Interviewer: One aspartate in a loop of the target is ringed by nanobody side chains. What are we looking at?

Designer: A site on a VapC toxin family PIN domain ribonuclease from the Bacteroidota/Chlorobiota group. Every structure and binding outcome here is computed rather than measured.

Interviewer: The target sequence is: MEATSTRFLIDTSIWLEFLLDQERAEEAEAMFKAVPLARFALTEFSLYSIGLGLTRQGQGEDFLVFLRRNFLDRSLRRIRLRGGELLRLPEAMDEFRLDFDDAYQYVAATSRELDLVSFDTDFDRTDIERLEPTEVLDEFE

The starting nanobody is: EVQLVESGGGVVQPGGSLRLSCVASRIIISRYDMAWYRQTPGNQRDWLATIGKRGKLKYADSVKGRFTVSRDNAKNTVYLQMNSLRPEDTALYYCRDPYRDYWGQGTLVTVSS

The two are predicted to dock like this:
């Protein structure tokens, strides 16, 4: 029996960059094409942020496509912080000067021992590495 | 269980230097991120420096240029070289994998005239 383990938490910034076809979308796309989906996770906070971002831009159909591709017959892991983990949010916000959104991602990554993948340089203020899609690709060559 | 033992603390005059060591057991430190923190009484622990498992080095602004983190994989040890020490660097210093919620006893650094 071979188990595929989740390794990377993909931050909201990566998902939105790709789904909204922004300036760095090609980097995100290359990563999503080369790396098995089972290696990735997102937080439920990111999931809802993606939904808000796409529907507010009139791209609700794109959100539906995203949901079908990643959750109906896929193993994209969703992470929800639990009670004790939620208590770490104010601490991370204060220690690293993160907003709530970023603190949620940081706590999710550290609580589940996942490498954080993000375009948001605010995470450079933290004690963990921030990876970009090209660095993830380098591990899968 | 994983053990991290900090050492090398002591009393030093302002402008002085110390090298702290963090010896790990039951893990191979090259497979993990390792970070240094410090704490003064009544305050949260402050992150100082990280040496990533991929070799990337990160420093908090407060210690950039004065502190250097390094690793000796053969000795399973992480170091913090502290130069140009100031009285505000007086604290209890800890090493830890940022992904694990485990703290050792720390090593005390006192910078005083």
């Amino acid at each position: 029996m071979e188990a595929t383990s989740t390794r990377f938490l993909i931050d909201t910034s990566i998902w939105l960059e790709f789904l909204l076809d922004q300036e760095r979308a090609e980097e995100a796309e290359a990563m999503f094409k080369a790396v098995p989906l089972a290696r990735f996770a997102l937080t439920e906070f990111s999931l809802y942020s993606i939904g808000l971002g796409l529907t507010r831009q009139g791209q609700g159909e794109d959100f539906l496509v995203f949901l079908r591709r990643n959750f109906l017959d896929r193993s994209l892991r969703r992470i929800r912080l639990r009670g004790g983990e939620l208590l770490r949010l104010p601490e991370a916000m204060d220690e690293f000067r993160l907003d709530f959104d970023d603190a949620y991602q940081y706590v999710a990554a550290t609580s589940r021992e996942l490498d954080l993948v993000s375009f948001d340089t605010d995470f450079d203020r933290t004690d963990i590495e921030r990876l970009e899609p090209t660095e993830v690709l380098d591990e899968f060559e | 269980e994983v053990q991290l033992v900090e050492s090398g603390g002591g009393v030093v005059q302002p402008g002085g230097s110390l090298r702290l060591s963090c010896v790990a057991s039951r893990i191979i430190i090259s497979r993990y991120d390792m970070a240094w923190y410090r704490q003064t009484p009544g305050n949260q622990r402050d992150w100082l420096a990280t040496i990533g498992k991929r070799g990337k080095l990160k420093y908090a602004d407060s210690v950039k240029g004065r502190f250097t983190v390094s690793r000796d994989n053969a000795k399973n040890t992480v170091y913090l070289q502290m130069n140009s020490l100031r009285p505000e660097d007086t604290a209890l210093y800890y090493c830890r994998d940022p992904y694990r919620d485990y703290w050792g006893q720390g090593t005390l650094v006192t910078v005083s005239s």

Numbering each chain sequentially, with no antibody scheme, what touches what?

Designer: That aspartate is the target's Asp127, met by the binder's Tyr37, Trp47, Thr50, Arg96 and Pro98. The binder's CDR2 lies by target Asp115 and Glu129, and its CDR3 reaches target Glu113.

Interviewer: Would tyrosine 99 to lysine with arginine 100 to leucine, both in CDR3, be a step backward?

Designer: Yes, predicted binding worsens. Tyr99 rests against the target's Ala109, Thr110, Glu113 and Ile128. Lysine gives up Ala109 and Ile128 but gains a salt bridge to Asp115 and a hydrogen bond to the Leu114 backbone. Leucine loses Arg100's salt bridge to Glu113 and finds no lasting partner. That may be the cost, though the substitutions aren't separated. The start remains the working design.

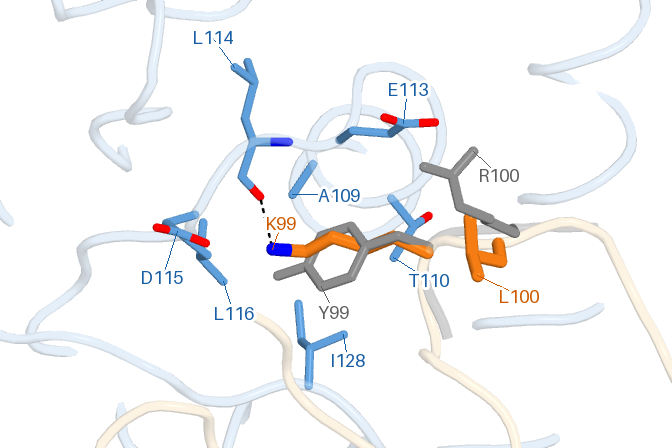
Tyrosine 99 to lysine and arginine 100 to leucine near target Thr110, Glu113 and Asp115, with old side chains gray, new ones orange and target residues blue. The close-ups each come from a single predicted structure, whose polar contacts are dashed; the text goes by what most predictions agree on, which may be fewer bonds.

Interviewer: Does tyrosine 99 to aspartate hurt or help?

Designer: It hurts badly in the prediction, leaving no reliable binding pose. Aspartate removes the ring's packing and brings negative charge toward the target's Glu113 and Asp115, which probably repel it.

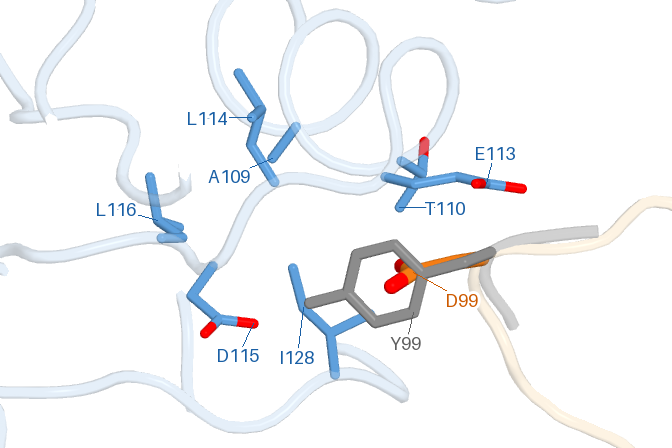
Tyrosine 99 to aspartate near target Glu113, Asp115 and Ile128.

Interviewer: Would tyrosine 32 to arginine in CDR1, with leucine 57 to isoleucine in CDR2, be a gain or a loss?

Designer: A predicted gain, and this mutant becomes the working design. Neither position holds the target steadily before or after, so direct contacts don't explain it. Elsewhere, binder Lys58 and Tyr99 gain hydrogen bonds to the backbone of target Phe123 and Leu114 respectively, while Tyr99 leaves Ala109.

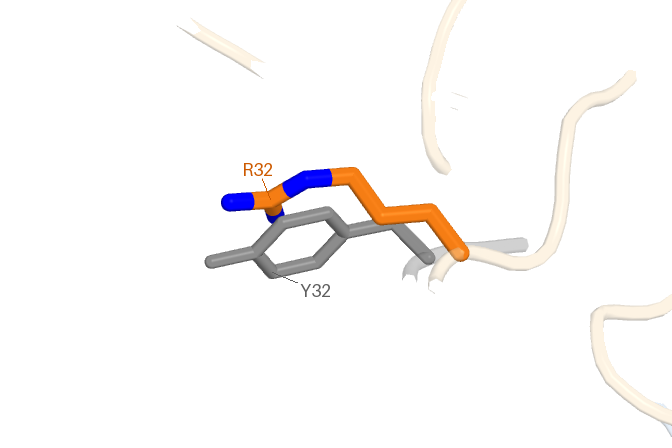
Tyrosine 32 to arginine, with no target residue near enough to draw.

Interviewer: Any binding benefit from lysine 56 to glutamine, in CDR2?

Designer: None. It's a large predicted liability, with no dependable pose. Lys56 lies against the target's Glu129, hydrogen-bonds to the Arg130 backbone and pairs with Glu135. Glutamine can hydrogen-bond but is shorter and neutral, so reach and positive charge probably matter here.

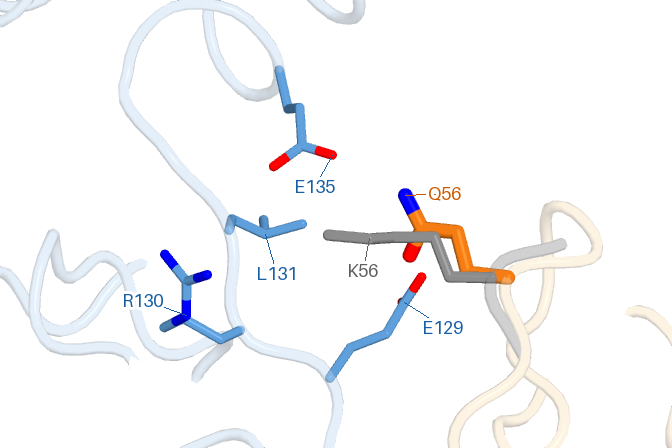
Lysine 56 to glutamine, overlaid on the earlier pose, near target Glu129, Arg130 and Glu135.

Interviewer: True or false: aspartate 33 to glutamine in CDR1, with tyrosine 99 to isoleucine, binds about as well as the working design?

Designer: False; the mutant is predicted to bind worse. Gln33 removes a negative charge beside the target's Glu129, bonds to its backbone and touches Ile128, which looks attractive. But Ile99 loses tyrosine's Thr110 contact and its hydrogen bond to Leu114, though it packs against that residue. Binder Arg54 also loses its salt bridge to Asp115. Relieving one repulsion apparently doesn't guarantee a better interface.

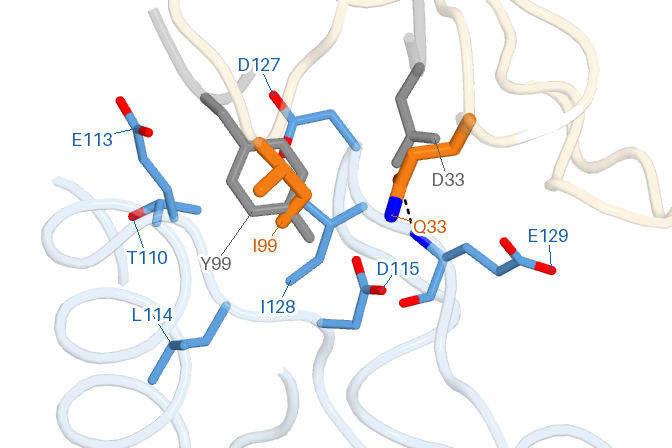
Tyrosine 99 to isoleucine and aspartate 33 to glutamine near target Glu113, Leu114, Ile128 and Glu129.

Interviewer: Would arginine 54 to lysine with lysine 58 to histidine, both in CDR2, be a step backward?

Designer: Yes, a long one in the prediction, with no trustworthy pose. Arg54 bridges to the target's Asp115 and Glu139, while Lys58 bonds to the backbone of Phe123, Asp124, Thr126 and Ile128. Lysine lacks arginine's broad charged tip, and histidine lacks lysine's reach toward backbone oxygens. Either could be responsible.

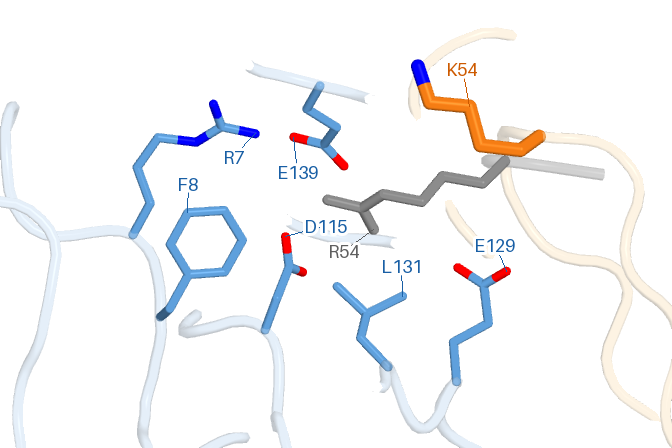
Arginine 54 to lysine, overlaid on the earlier pose, near target Asp115, Glu129 and Glu139.

Interviewer: Does arginine 54 to tyrosine, with tyrosine 99 to lysine, hurt or help?

Designer: It helps predicted binding, and both substitutions enter the working design. Arg54 has salt bridges but sits near the target's positive Arg7. Tyr54 instead hydrogen-bonds to Arg7 and Asp115 and lies against Glu129, Leu131 and Glu139. Lys99 gives up Ile128 but supplies a salt bridge to Asp115. The backbone of binder residues 53 to 55 now bonds to Glu129, while binder Arg96 loses its bridge to Asp127. The pair may work by moving positive charge somewhere more welcome. Lys99 also appeared in a losing mutant, so it can't take the credit alone.

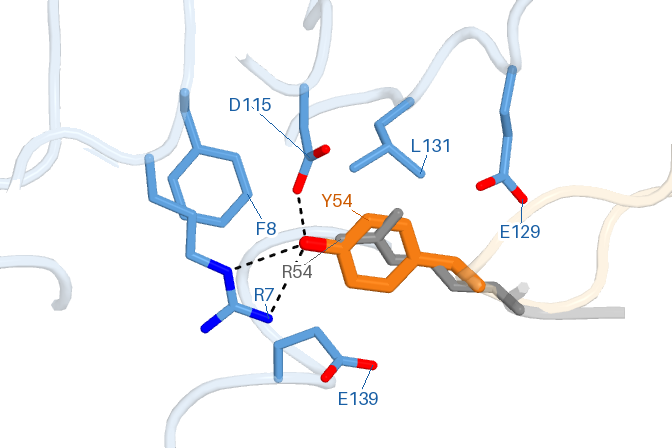
Arginine 54 to tyrosine near target Arg7, Asp115, Leu131 and Glu139.

Interviewer: Would aspartate 33 to tryptophan with tyrosine 54 to isoleucine be a gain or a loss?

Designer: A heavy predicted loss, without a settled pose. Asp33 now hydrogen-bonds to the target's Glu129 backbone, where tryptophan may be too bulky. Isoleucine cannot make Tyr54's side-chain bonds to Arg7 and Asp115. I can't divide the blame.

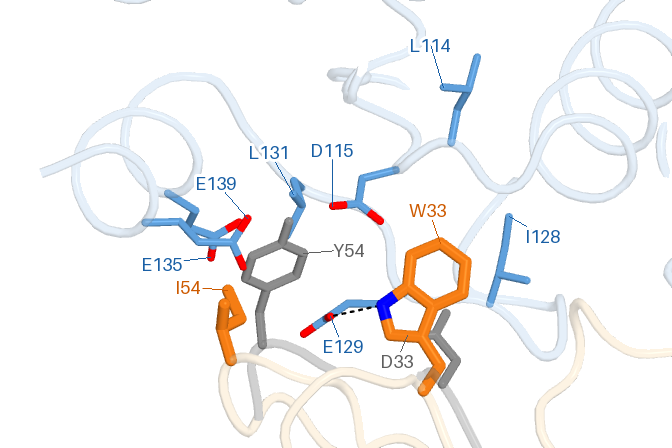
Tyrosine 54 to isoleucine and aspartate 33 to tryptophan near target Asp115, Glu129 and Leu131.

Interviewer: Any benefit from glycine 55 to tyrosine, in CDR2?

Designer: None. Predicted binding falls sharply, and no convincing pose emerges. Gly55 bonds through its backbone to the target's Glu129. Glycine allows turns that other residues resist, so a side chain may distort or crowd this loop.

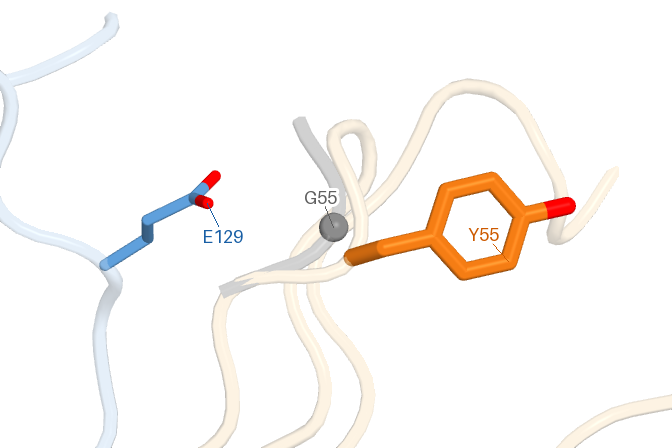
Glycine 55 to tyrosine, overlaid on the earlier pose, beside target Glu129.

Interviewer: True or false: aspartate 33 to lysine, with arginine 96 to glutamate in CDR3, leaves binding about equal?

Designer: False; predicted binding is far worse, and the pose is uncertain. Lysine might seem suited to the target's Glu129, but it replaces Asp33 and its bond to that backbone. Arg96 only grazes target Asp127, yet glutamate there would put like charges together. Either reversal might do the damage.

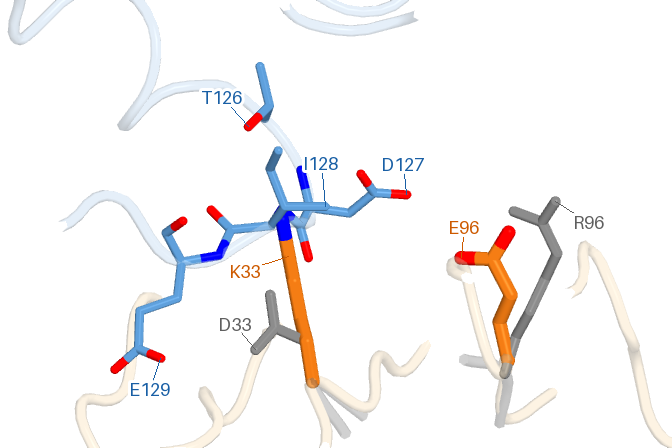
Aspartate 33 to lysine and arginine 96 to glutamate, overlaid on the earlier pose, near target Asp127 and Glu129.

Interviewer: Would aspartate 33 to glutamate, with glycine 52 to leucine in CDR2, be a step backward?

Designer: Yes, predicted binding worsens greatly, with no reliable placement. Asp33 bonds to the target's Glu129, and Gly52 just brushes it. Both substitutions add bulk there, and glutamate extends the negative charge, so crowding or repulsion is plausible.

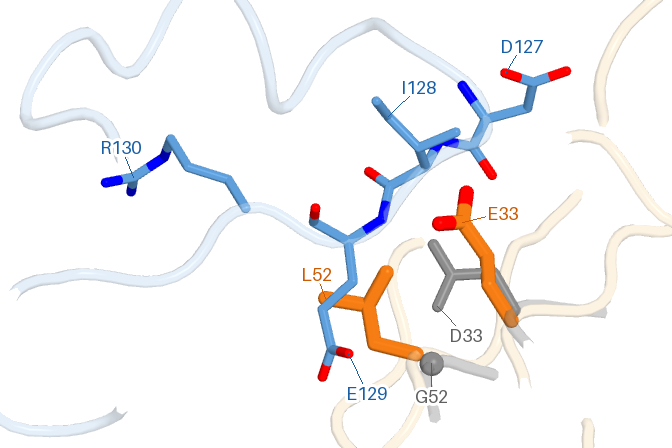
Aspartate 33 to glutamate and glycine 52 to leucine, overlaid on the earlier pose, near target Ile128 and Glu129.

Interviewer: Does isoleucine 29 to valine, in CDR1, hurt or help?

Designer: It helps in the prediction and joins the working design. Neither side chain makes lasting contact with the target, so the interface offers no explanation. The smaller residue might let CDR1 settle differently.

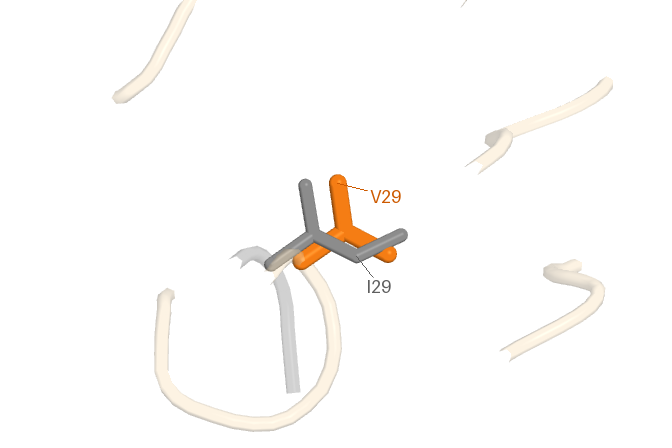
Isoleucine 29 to valine, with no target residue close enough to show.

Interviewer: Would tyrosine 54 to histidine with lysine 56 to aspartate be a gain or a loss?

Designer: A large predicted loss, with no credible pose. Histidine may fall short of Tyr54's partners, the target's Arg7 and Asp115. Aspartate replaces Lys56's attraction to Glu135 with likely repulsion. That fits the glutamine result at 56, although this pair doesn't isolate it.

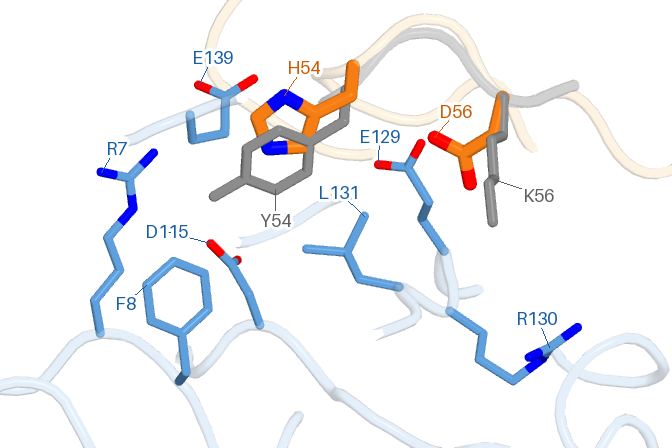
Tyrosine 54 to histidine and lysine 56 to aspartate, overlaid on the earlier pose, near target Arg7, Asp115 and Glu129.

Interviewer: Any benefit from threonine 50 to isoleucine with glycine 55 to lysine, both in CDR2?

Designer: None. The pair is a serious predicted liability. Thr50 touches the target's Asp127 and hydrogen-bonds to its backbone; isoleucine, lacking a hydroxyl, packs against Ile128 instead. Lys55 loses glycine's backbone bond and hardly meets Glu129. Binder Asp33 also lets go of Glu129, and binder Arg32 loses a salt bridge it has by now formed with Glu113. The new packing seems poor compensation.

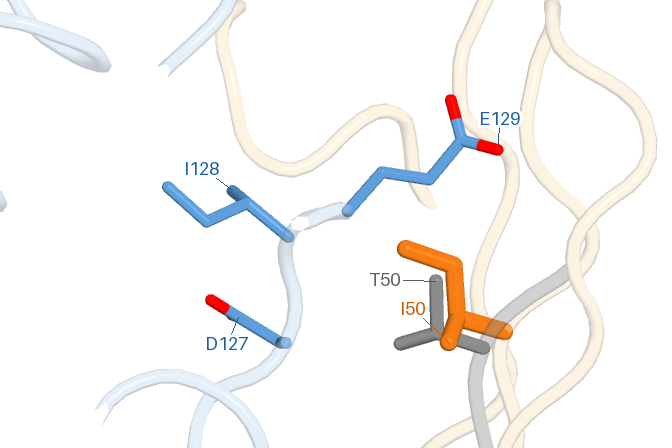
Threonine 50 to isoleucine near target Asp127, Ile128 and Glu129.

Interviewer: True or false: arginine 32 to serine with arginine 100 to lysine leaves binding about equal?

Designer: True, about equal as modelled, so the working design stays. Ser32 drops the salt bridge to the target's Glu113, while Lys100 keeps its own and adds packing. Binder Asp33 again releases Glu129. A positive charge at 100 may be enough for Glu113.

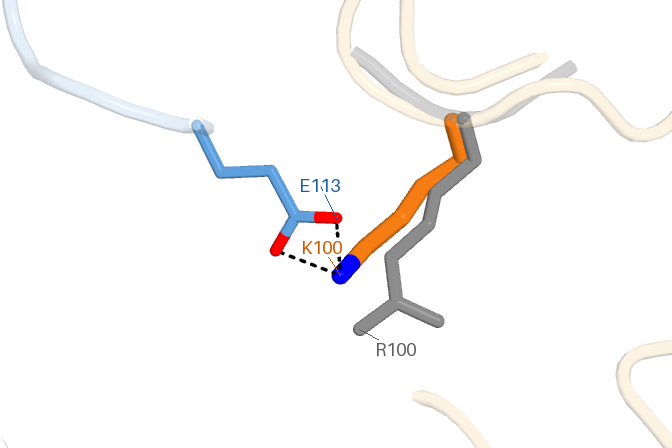
Arginine 100 to lysine beside target Glu113.

Interviewer: Which design comes out best?

Designer: The one carrying isoleucine 29 to valine, tyrosine 32 to arginine, arginine 54 to tyrosine, leucine 57 to isoleucine and tyrosine 99 to lysine. It is predicted to bind far better than the start, with a confidently modelled interface.

Its sequence is: EVQLVESGGGVVQPGGSLRLSCVASRIIVSRRDMAWYRQTPGNQRDWLATIGKYGKIKYADSVKGRFTVSRDNAKNTVYLQMNSLRPEDTALYYCRDPKRDYWGQGTLVTVSS

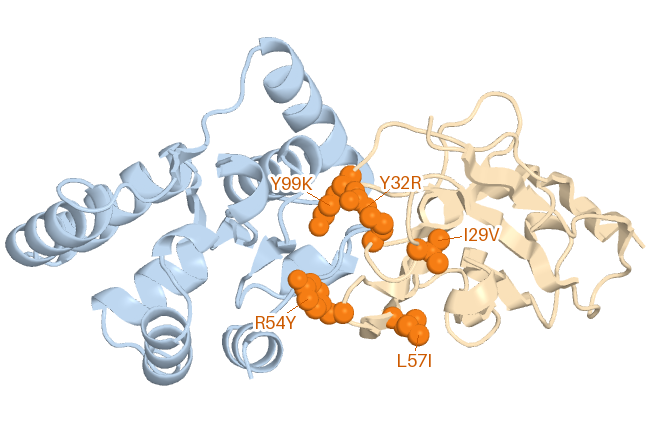
The final complex, with the target pale blue, the binder pale orange and side chains that differ from the start as orange spheres.

Interviewer: What does this target want from a binder?

Designer: The predictions favor positive side chains facing its acidic residues: Lys56 for Glu135, Lys99 for Asp115, and arginine or lysine at 100 for Glu113. They favor Tyr54, paired with Lys99, where the target's Arg7 and Asp115 present mixed charges, and Gly55 in the loop that hugs Glu129.

The best design also keeps Tyr37, Trp47, Thr50 and Pro98 around target Asp127, and Lys58 reaching the nearby backbone, though none is tested alone. Every replacement of binder Asp33 fares worse, but always alongside another substitution.

The clearest things to avoid are negative charge at binder position 99, loss of the lysine at 56 and a bulky side chain at 55.